A binding site that combines an exposed strand edge with neighboring helices poses a double chemical problem: backbone groups need hydrogen-bond partners, while the side chains around them need a surface of matching shape and polarity. The site considered here belongs to a putative quinol monooxygenase from an unclassified Pseudomonas.

Target sequence: MSNAVHLLATLHAHPGHGPTLEAALRQLVPASRAEAGCLQYELHQDRDTPERFYMLEIWRSAAALEHHRQTEHFLRFGREHGHLLANFKLTYHTPLA

Starting minibinder, 63 residues: QKKSRTIELNFEDPSSFSASLEEFFKSKESDVRSDPFISEADKKFFVMMLKLMYQSYKEAKKQ

Structure prediction before any mutation:
């Protein structure tokens, strides 16, 4: 997919809020995977820092990623759980293999 | 125009940073909007995220 967008989202909960953030992210996964433009949406927890999570994402196109960001399930996550985040980071990357 | 491959929002504890949530989030929004290395699409997204997070903090304080 030459137009696919590869994205690593890193989400770090405030101290003590890791389990609540995990539960919220777990709800986001099936809704995001159901989007026609979603090629990958995988939730990972850091091995050593339990409050830190990664979402490994591949979207069919930039337009598909923009659509995801306007979905009710995404907006609801931000509205209801955004206060749990001490840090939010997006890294765009290129698949090499 | 070279754009950043990594964009990060860092949220200090509001009680340790400032007495006003509104001022804190307005400052973060200004930082995003003025960064020449963030694409316009990413600026739009990060500004939206800041607004959602601000509302999330306001609602959490009521409870």
């Amino acid at each position: 997919m030459s137009n696919a967008v590869h994205l690593l989202a890193t989400l770090h909960a405030h101290p003590g809020h890791g389990p609540t953030l995990e539960a919220a992210l777990r709800q986001l996964v099936p809704a995001s995977r159901a989007e026609a433009g979603c090629l990958q949406y995988e939730l990972h927890q850091d091995r050593d820092t339990p409050e830190r999570f990664y979402m490994l994402e591949i979207w069919r196109s930039a337009a598909a990623l923009e659509h995801h960001r306007q979905t009710e399930h995404f907006l609801r996550f931000g509205r209801e759980h955004g206060h749990l985040l001490a840090n939010f980071k997006l890294t765009y990357h290129t698949p090499l293999a | 125009q070279k754009k950043s491959r990594t964009i990060e929002l860092n949220f200090e504890d509001p009680s340790s940073f400032s007495a006003s949530l509104e001022e804190f989030f307005k400052s973060k929004e200004s930082d995003v909007r003025s960064d020449p290395f963030i694409s316009e699409a990413d600026k739009k997204f990060f500004v939206m995220m800041l607004k959602l997070m601000y509302q999330s903090y306001k609602e959490a304080k009521k409870q």

All structures and outcomes were computed rather than measured, with each change in binding reflecting how a structure prediction model rated that mutant's interface.

The binder paired its strand with target residues A86 to Y92 and laid its second helix across the adjoining surface. Each mutant was made from, and compared with, the template, meaning the best design so far. Mutated residues are always the binder's, and the partners they touch are the target's.

The first mutant combined L9T and F45Q. L9 paired with the backbone of F88, while the helix residue F45 lay against R69, F74, F88 and L90. Predicted binding was much weaker. T9 preserved the pairing, but Q45 reached only R69, suggesting that an amide was a poor match for the nonpolar patch.

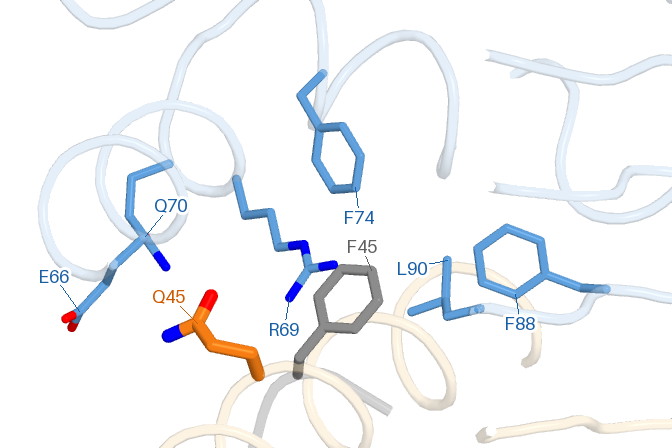
F45Q, with the old side chain in gray, the new in orange, and target residues including R69, F74, F88 and L90 in blue. The close-ups each come from a single predicted structure, whose polar contacts are dashed; the description keeps to bonds found in a majority of the models.

F45L replaced the same ring, alongside E8H in the strand, where E8 hydrogen-bonded to N87 and touched K89. The modelled interface deteriorated sharply. H8 lost N87, and L45 fell short of F88 and L90, so hydrophobicity without sufficient reach may have been inadequate.

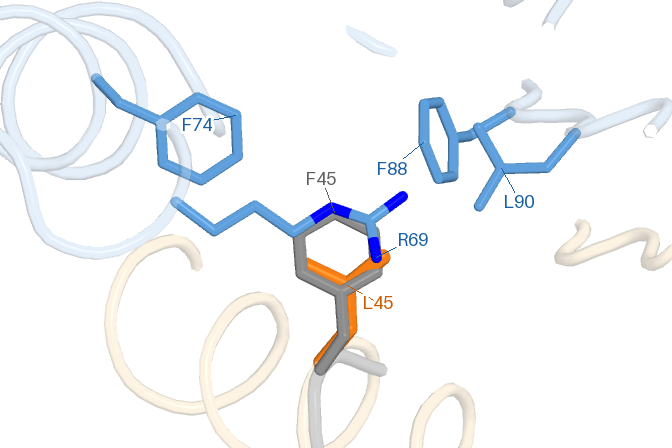
F45L beside target R69, F74, F88 and L90.

F45Y added a hydroxyl to that ring and came with I7Y, at a strand residue that paired with L90 and touched Y92. This mutant underperformed in silico. Both tyrosines retained the old contacts, although binder F46 lost F88. Burying a hydroxyl may have been costly, but the contacts gave no clear explanation.

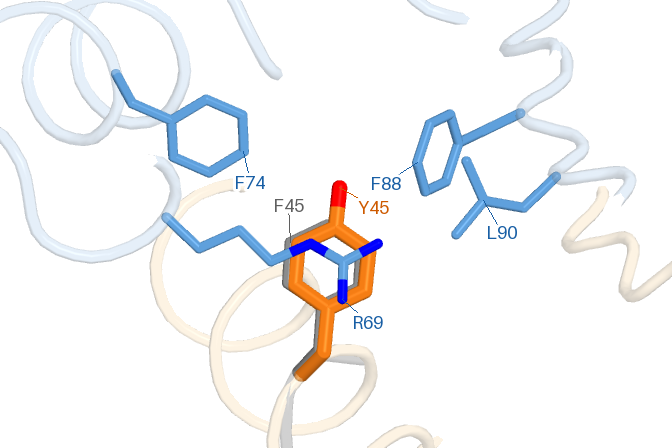
F45Y among target R69, F74, F88 and L90.

Farther along the helix came L52F and A60M. L52 had rested on L75, G78 and R79, and A60 on H83. The predicted effect was strongly negative. F52 lost L75 and M60 found no lasting partner, as though the larger side chains fitted poorly against the target's helices.

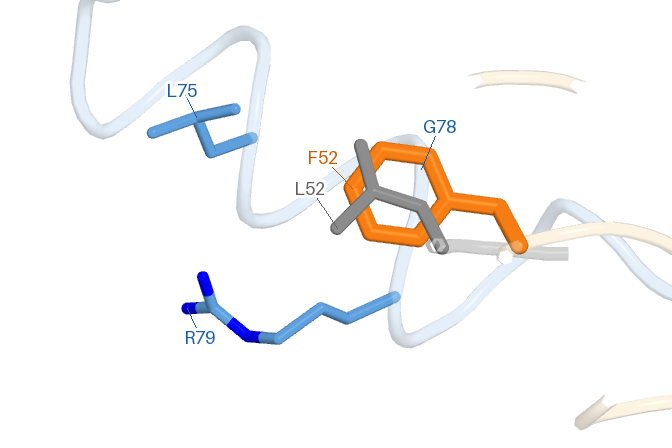
L52F facing target L75, G78 and R79.

L52A shortened the same leucine, while R5Q changed a loop residue whose backbone bonded to Y92. Binding was predicted to be weaker. Q5 kept that bond, whereas A52 touched only G78, making lost helix packing the likelier cause.

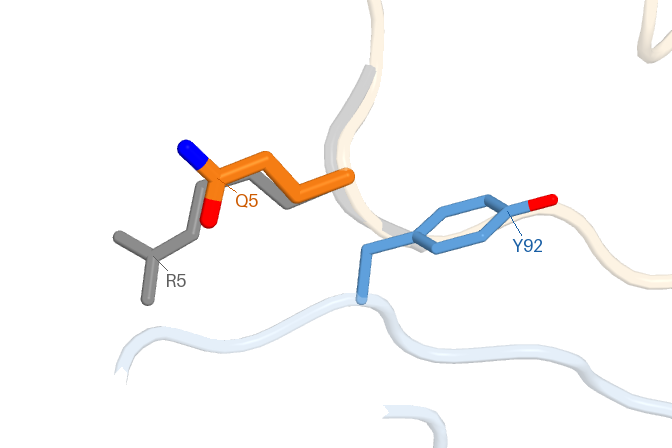
R5Q next to target Y92.

E8D shortened the side chain bonded to N87, and Y57H replaced a helix residue that lay on H83 and hydrogen-bonded to its backbone and to H14. The pair underperformed badly in silico. D8 still bonded to N87 but no longer packed against it, and H57 touched H83 without the tyrosine's hydrogen bonds. Either loss could have contributed.

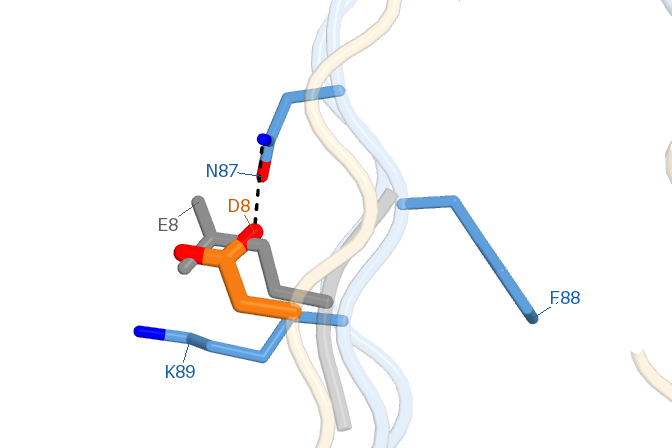
E8D near target N87, F88 and K89.

R5S and Y57W revisited the loop position paired with Y92 and the ring lying on H83. The modelled interface improved, and both mutations entered the template. S5 kept the backbone bond, while W57 packed against H83 without hydrogen bonding. The tyrosine's bonds therefore seemed dispensable, perhaps because a broad indole covered the histidine well, although serine may also have helped.

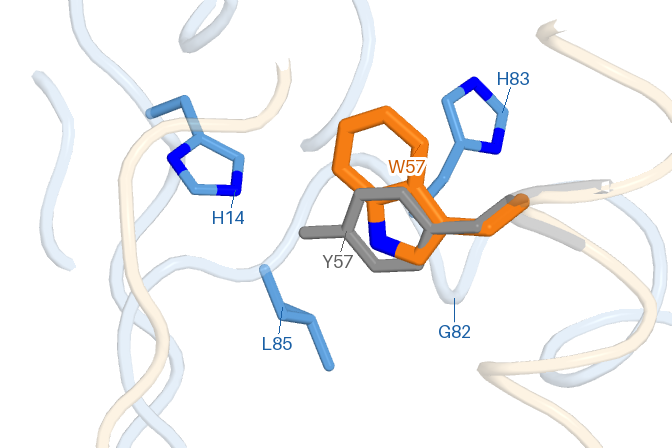
Y57W with target H14, G82, H83 and L85.

The next mutant carried L9I and Q55N. In this template, the backbone of L9 bonded to N87 and F88, and the helix residue Q55 grazed R79. Predicted binding was essentially unchanged, and the template was retained. I9 still paired with F88 and N55 had no stable contact, consistent with conservative changes that spared the central packing.

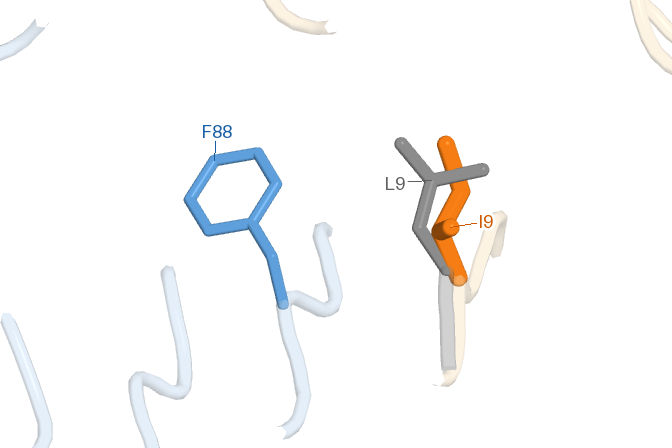
L9I beside target F88.

D42I and S56W replaced polar helix residues. D42 had hydrogen-bonded to Y92, and S56 to H83 and the backbone at R79, G82 and H83. The predicted effect was severely negative. No reliable binding pose emerged, so new contacts could not be assigned. Tryptophan plausibly overfilled the space that serine had occupied.

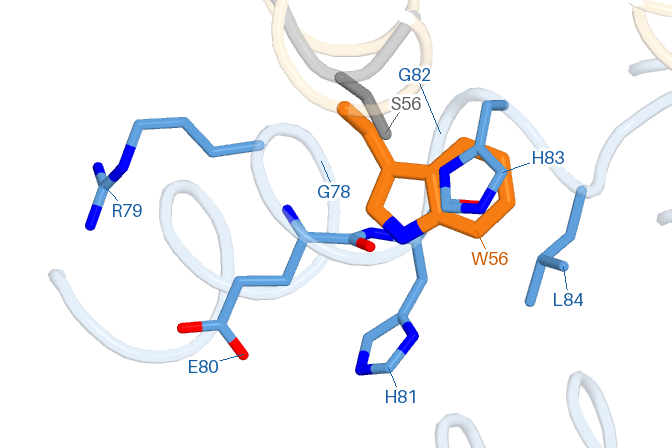
S56W, overlaid on the template's pose, near target R79, G82 and H83.

S5Y and W57N again changed the partners of Y92 and H83. The mutant underperformed the template in silico. The backbone of Y5 bonded to L90 instead of Y92, and N57 still touched H83. Altered strand pairing or the smaller surface at position 57 could have been responsible.

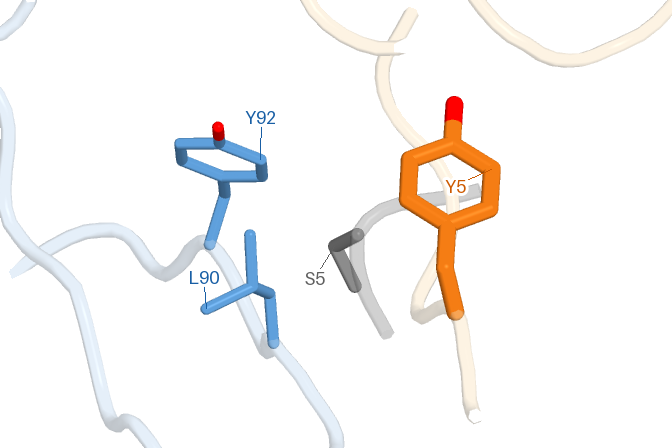
S5Y near target L90 and Y92, with the old binder overlaid on the new pose.

F46R was paired with L52M. In the helix, F46 had covered F88 and L90, and L52 had spanned L75, G78 and R79. Much weaker binding was predicted. R46 made no persistent contact and M52 lost R79. A charged group was probably ill suited to replacing a ring over nonpolar side chains.

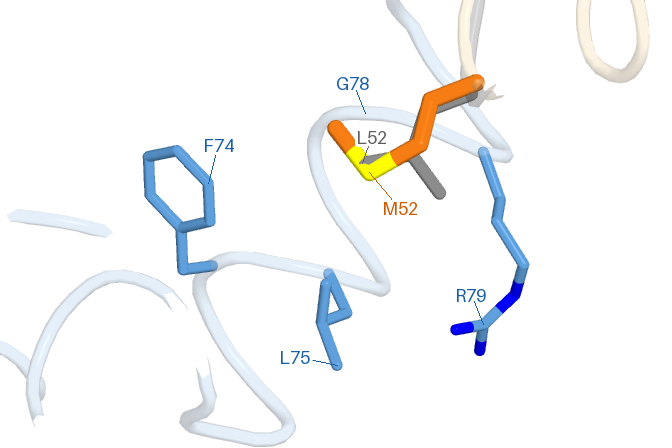
L52M alongside target F74, L75, G78 and R79.

F45D and F46M together replaced the rings that shared F88 and L90. The modelled interface deteriorated greatly. D45 formed a salt bridge with R69, while M46 had no steady partner. The new charge pair apparently could not repay the lost aromatic packing.

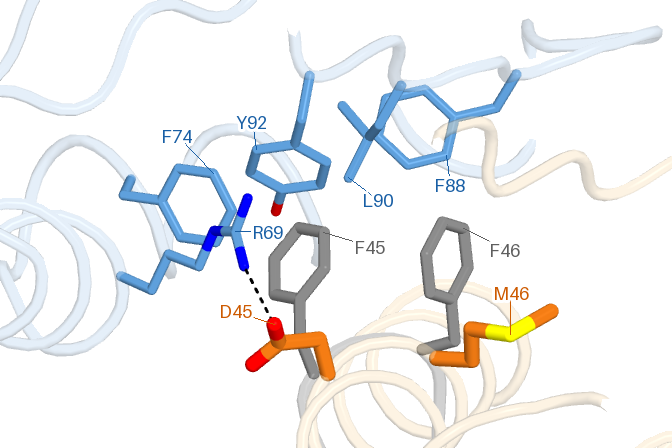
F45D and F46M opposite target R69, F74, F88, L90 and Y92.

F11L and P14V lay in the loop after the strand. F11 had packed and backbone-paired with A86, and binder P14 had touched target H14. This mutant outperformed the template in silico and replaced it. L11 held the A86 contacts and V14 only brushed H14, while binder E12 gained packing and a backbone bond with A86, and binder L9 packed against F88. The loop may have settled closer to the strand edge, though neither mutation was tested alone.

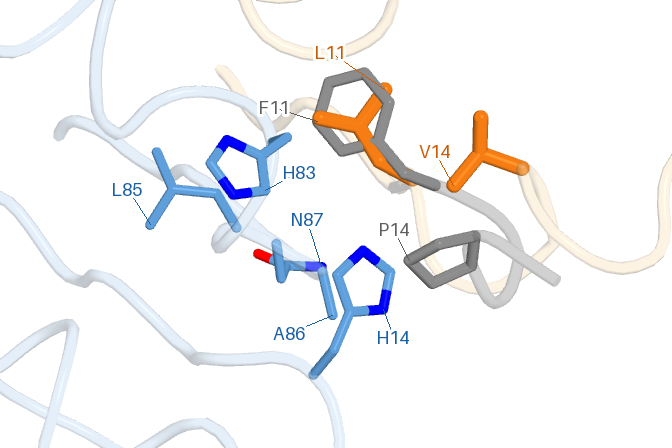
F11L and P14V near target H14, L85, A86 and N87.

T6I changed a strand residue that touched K89 and hydrogen-bonded to T91, while M49G removed a helix side chain lying on F74 and F88. Predicted binding fell steeply, and the binder could not be placed with confidence. Glycine may have left a cavity and loosened the helix, and isoleucine lacked the threonine's hydroxyl.

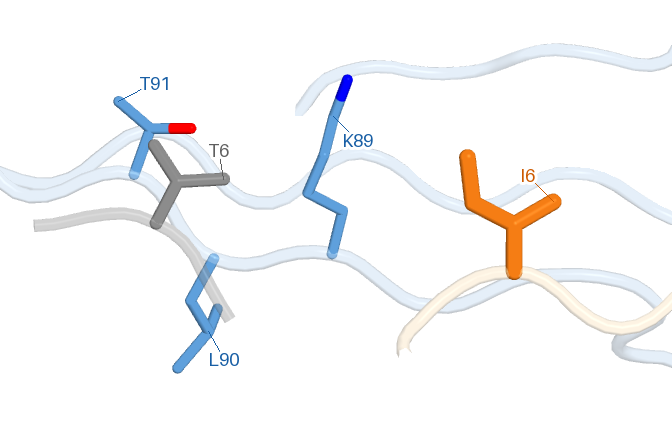
T6I, superimposed on the template's pose, beside target K89, L90 and T91.

L9E and M53R introduced charges at strand and helix positions that now both touched F88, with M53 also meeting G82. The result was a large negative predicted effect. E9 kept its backbone pairing, and R53 kept G82 and bonded to the L85 backbone, but neither packed against F88. That ring probably favored nonpolar neighbors.

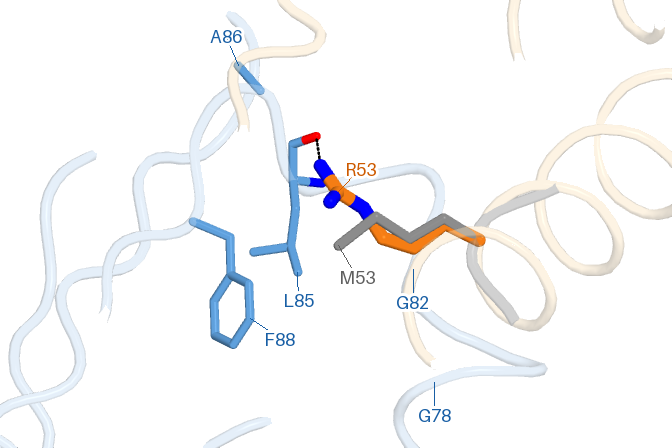
M53R with target G82, L85 and F88.

E12R altered the loop residue paired with A86, and F45G deleted the ring spanning R69, F74, F88 and L90. In silico, the mutant underperformed by a wide margin. R12 scarcely reached A86 and G45 merely skimmed R69, suggesting that both regions had lost support.

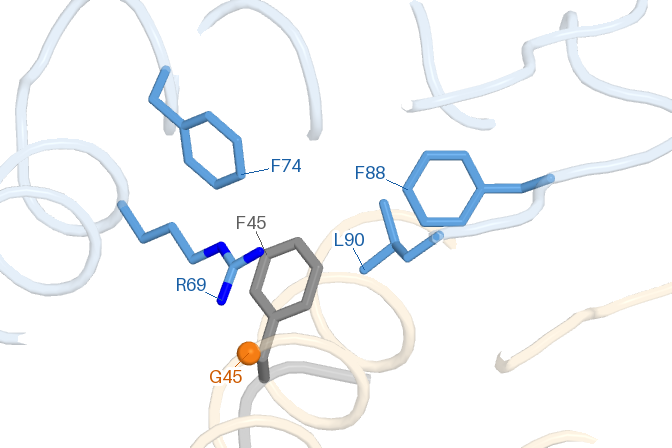
F45G opposite target R69, F74, F88 and L90.

E8R reversed the charge beside N87 and K89, while F45Q again replaced the ring on the nonpolar patch. Predicted binding was far weaker, with no trustworthy pose to inspect. Repulsion from K89 may have compounded the loss of the ring.

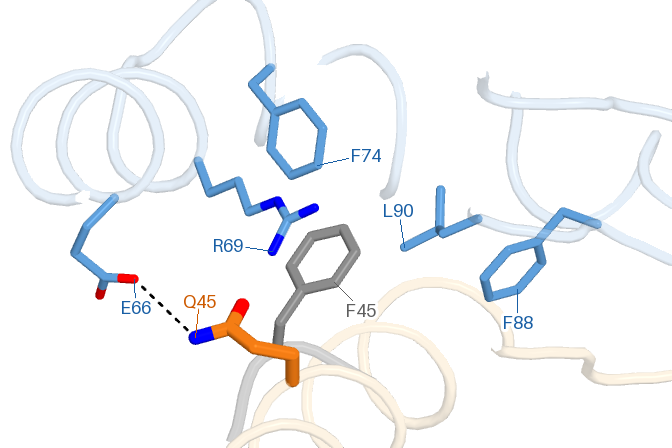
F45Q near target E66, R69, F74, F88 and L90.

E12D shortened the residue against A86, and M53E put an acid where methionine touched G82 and F88. The modelled interface deteriorated. D12 retained only its backbone bond and E53 only its contact with G82, while binder L9 also stopped packing against F88. Poorer cover of that ring was again a plausible cause.

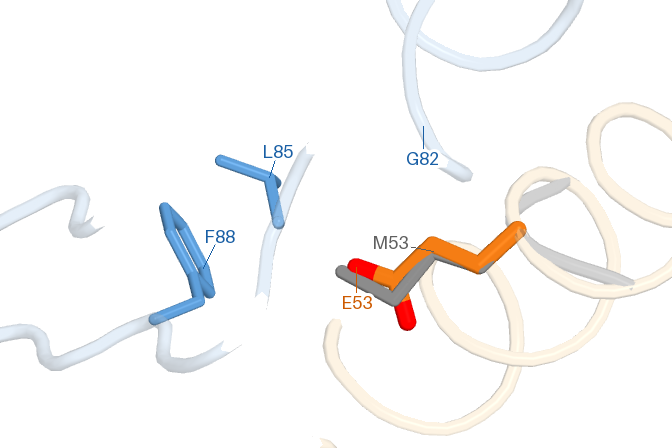
M53E beside target G82, L85 and F88.

The best design carried R5S, F11L, P14V and Y57W, and its predicted binding was much stronger than that of the starting binder.

Final sequence: QKKSSTIELNLEDVSSFSASLEEFFKSKESDVRSDPFISEADKKFFVMMLKLMYQSWKEAKKQ

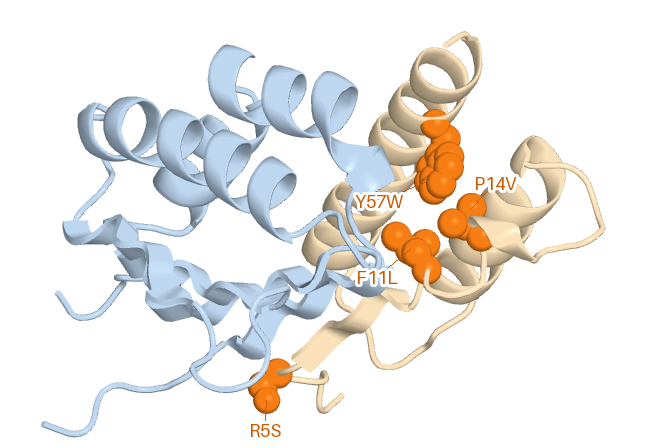
The final complex, with the target in pale blue, the binder in pale orange and the side chains changed from the start as orange spheres.

Because mutations came in pairs, preferences at single positions remain inferences. The predictions favored a binder whose residues 5 to 12 paired their backbone with the target's strand edge, with polar T6 and E8 meeting T91, N87 and K89, and leucine or isoleucine at position 9. L11 with V14 suited the following loop. On the helix, they favored phenylalanines at 45 and 46 and nonpolar M48, M49, L52 and M53 over target F74, L75, F88 and L90. Around this core lay binder D42 bonded to Y92, K44 paired with E66, a small hydrogen-bonding S56, and a broad aromatic residue at 57 against H83. The predictions argued against replacing F45, placing charges over the nonpolar patch, trimming core side chains to glycine or alanine, and adding bulk at binder positions 52, 56 and 60.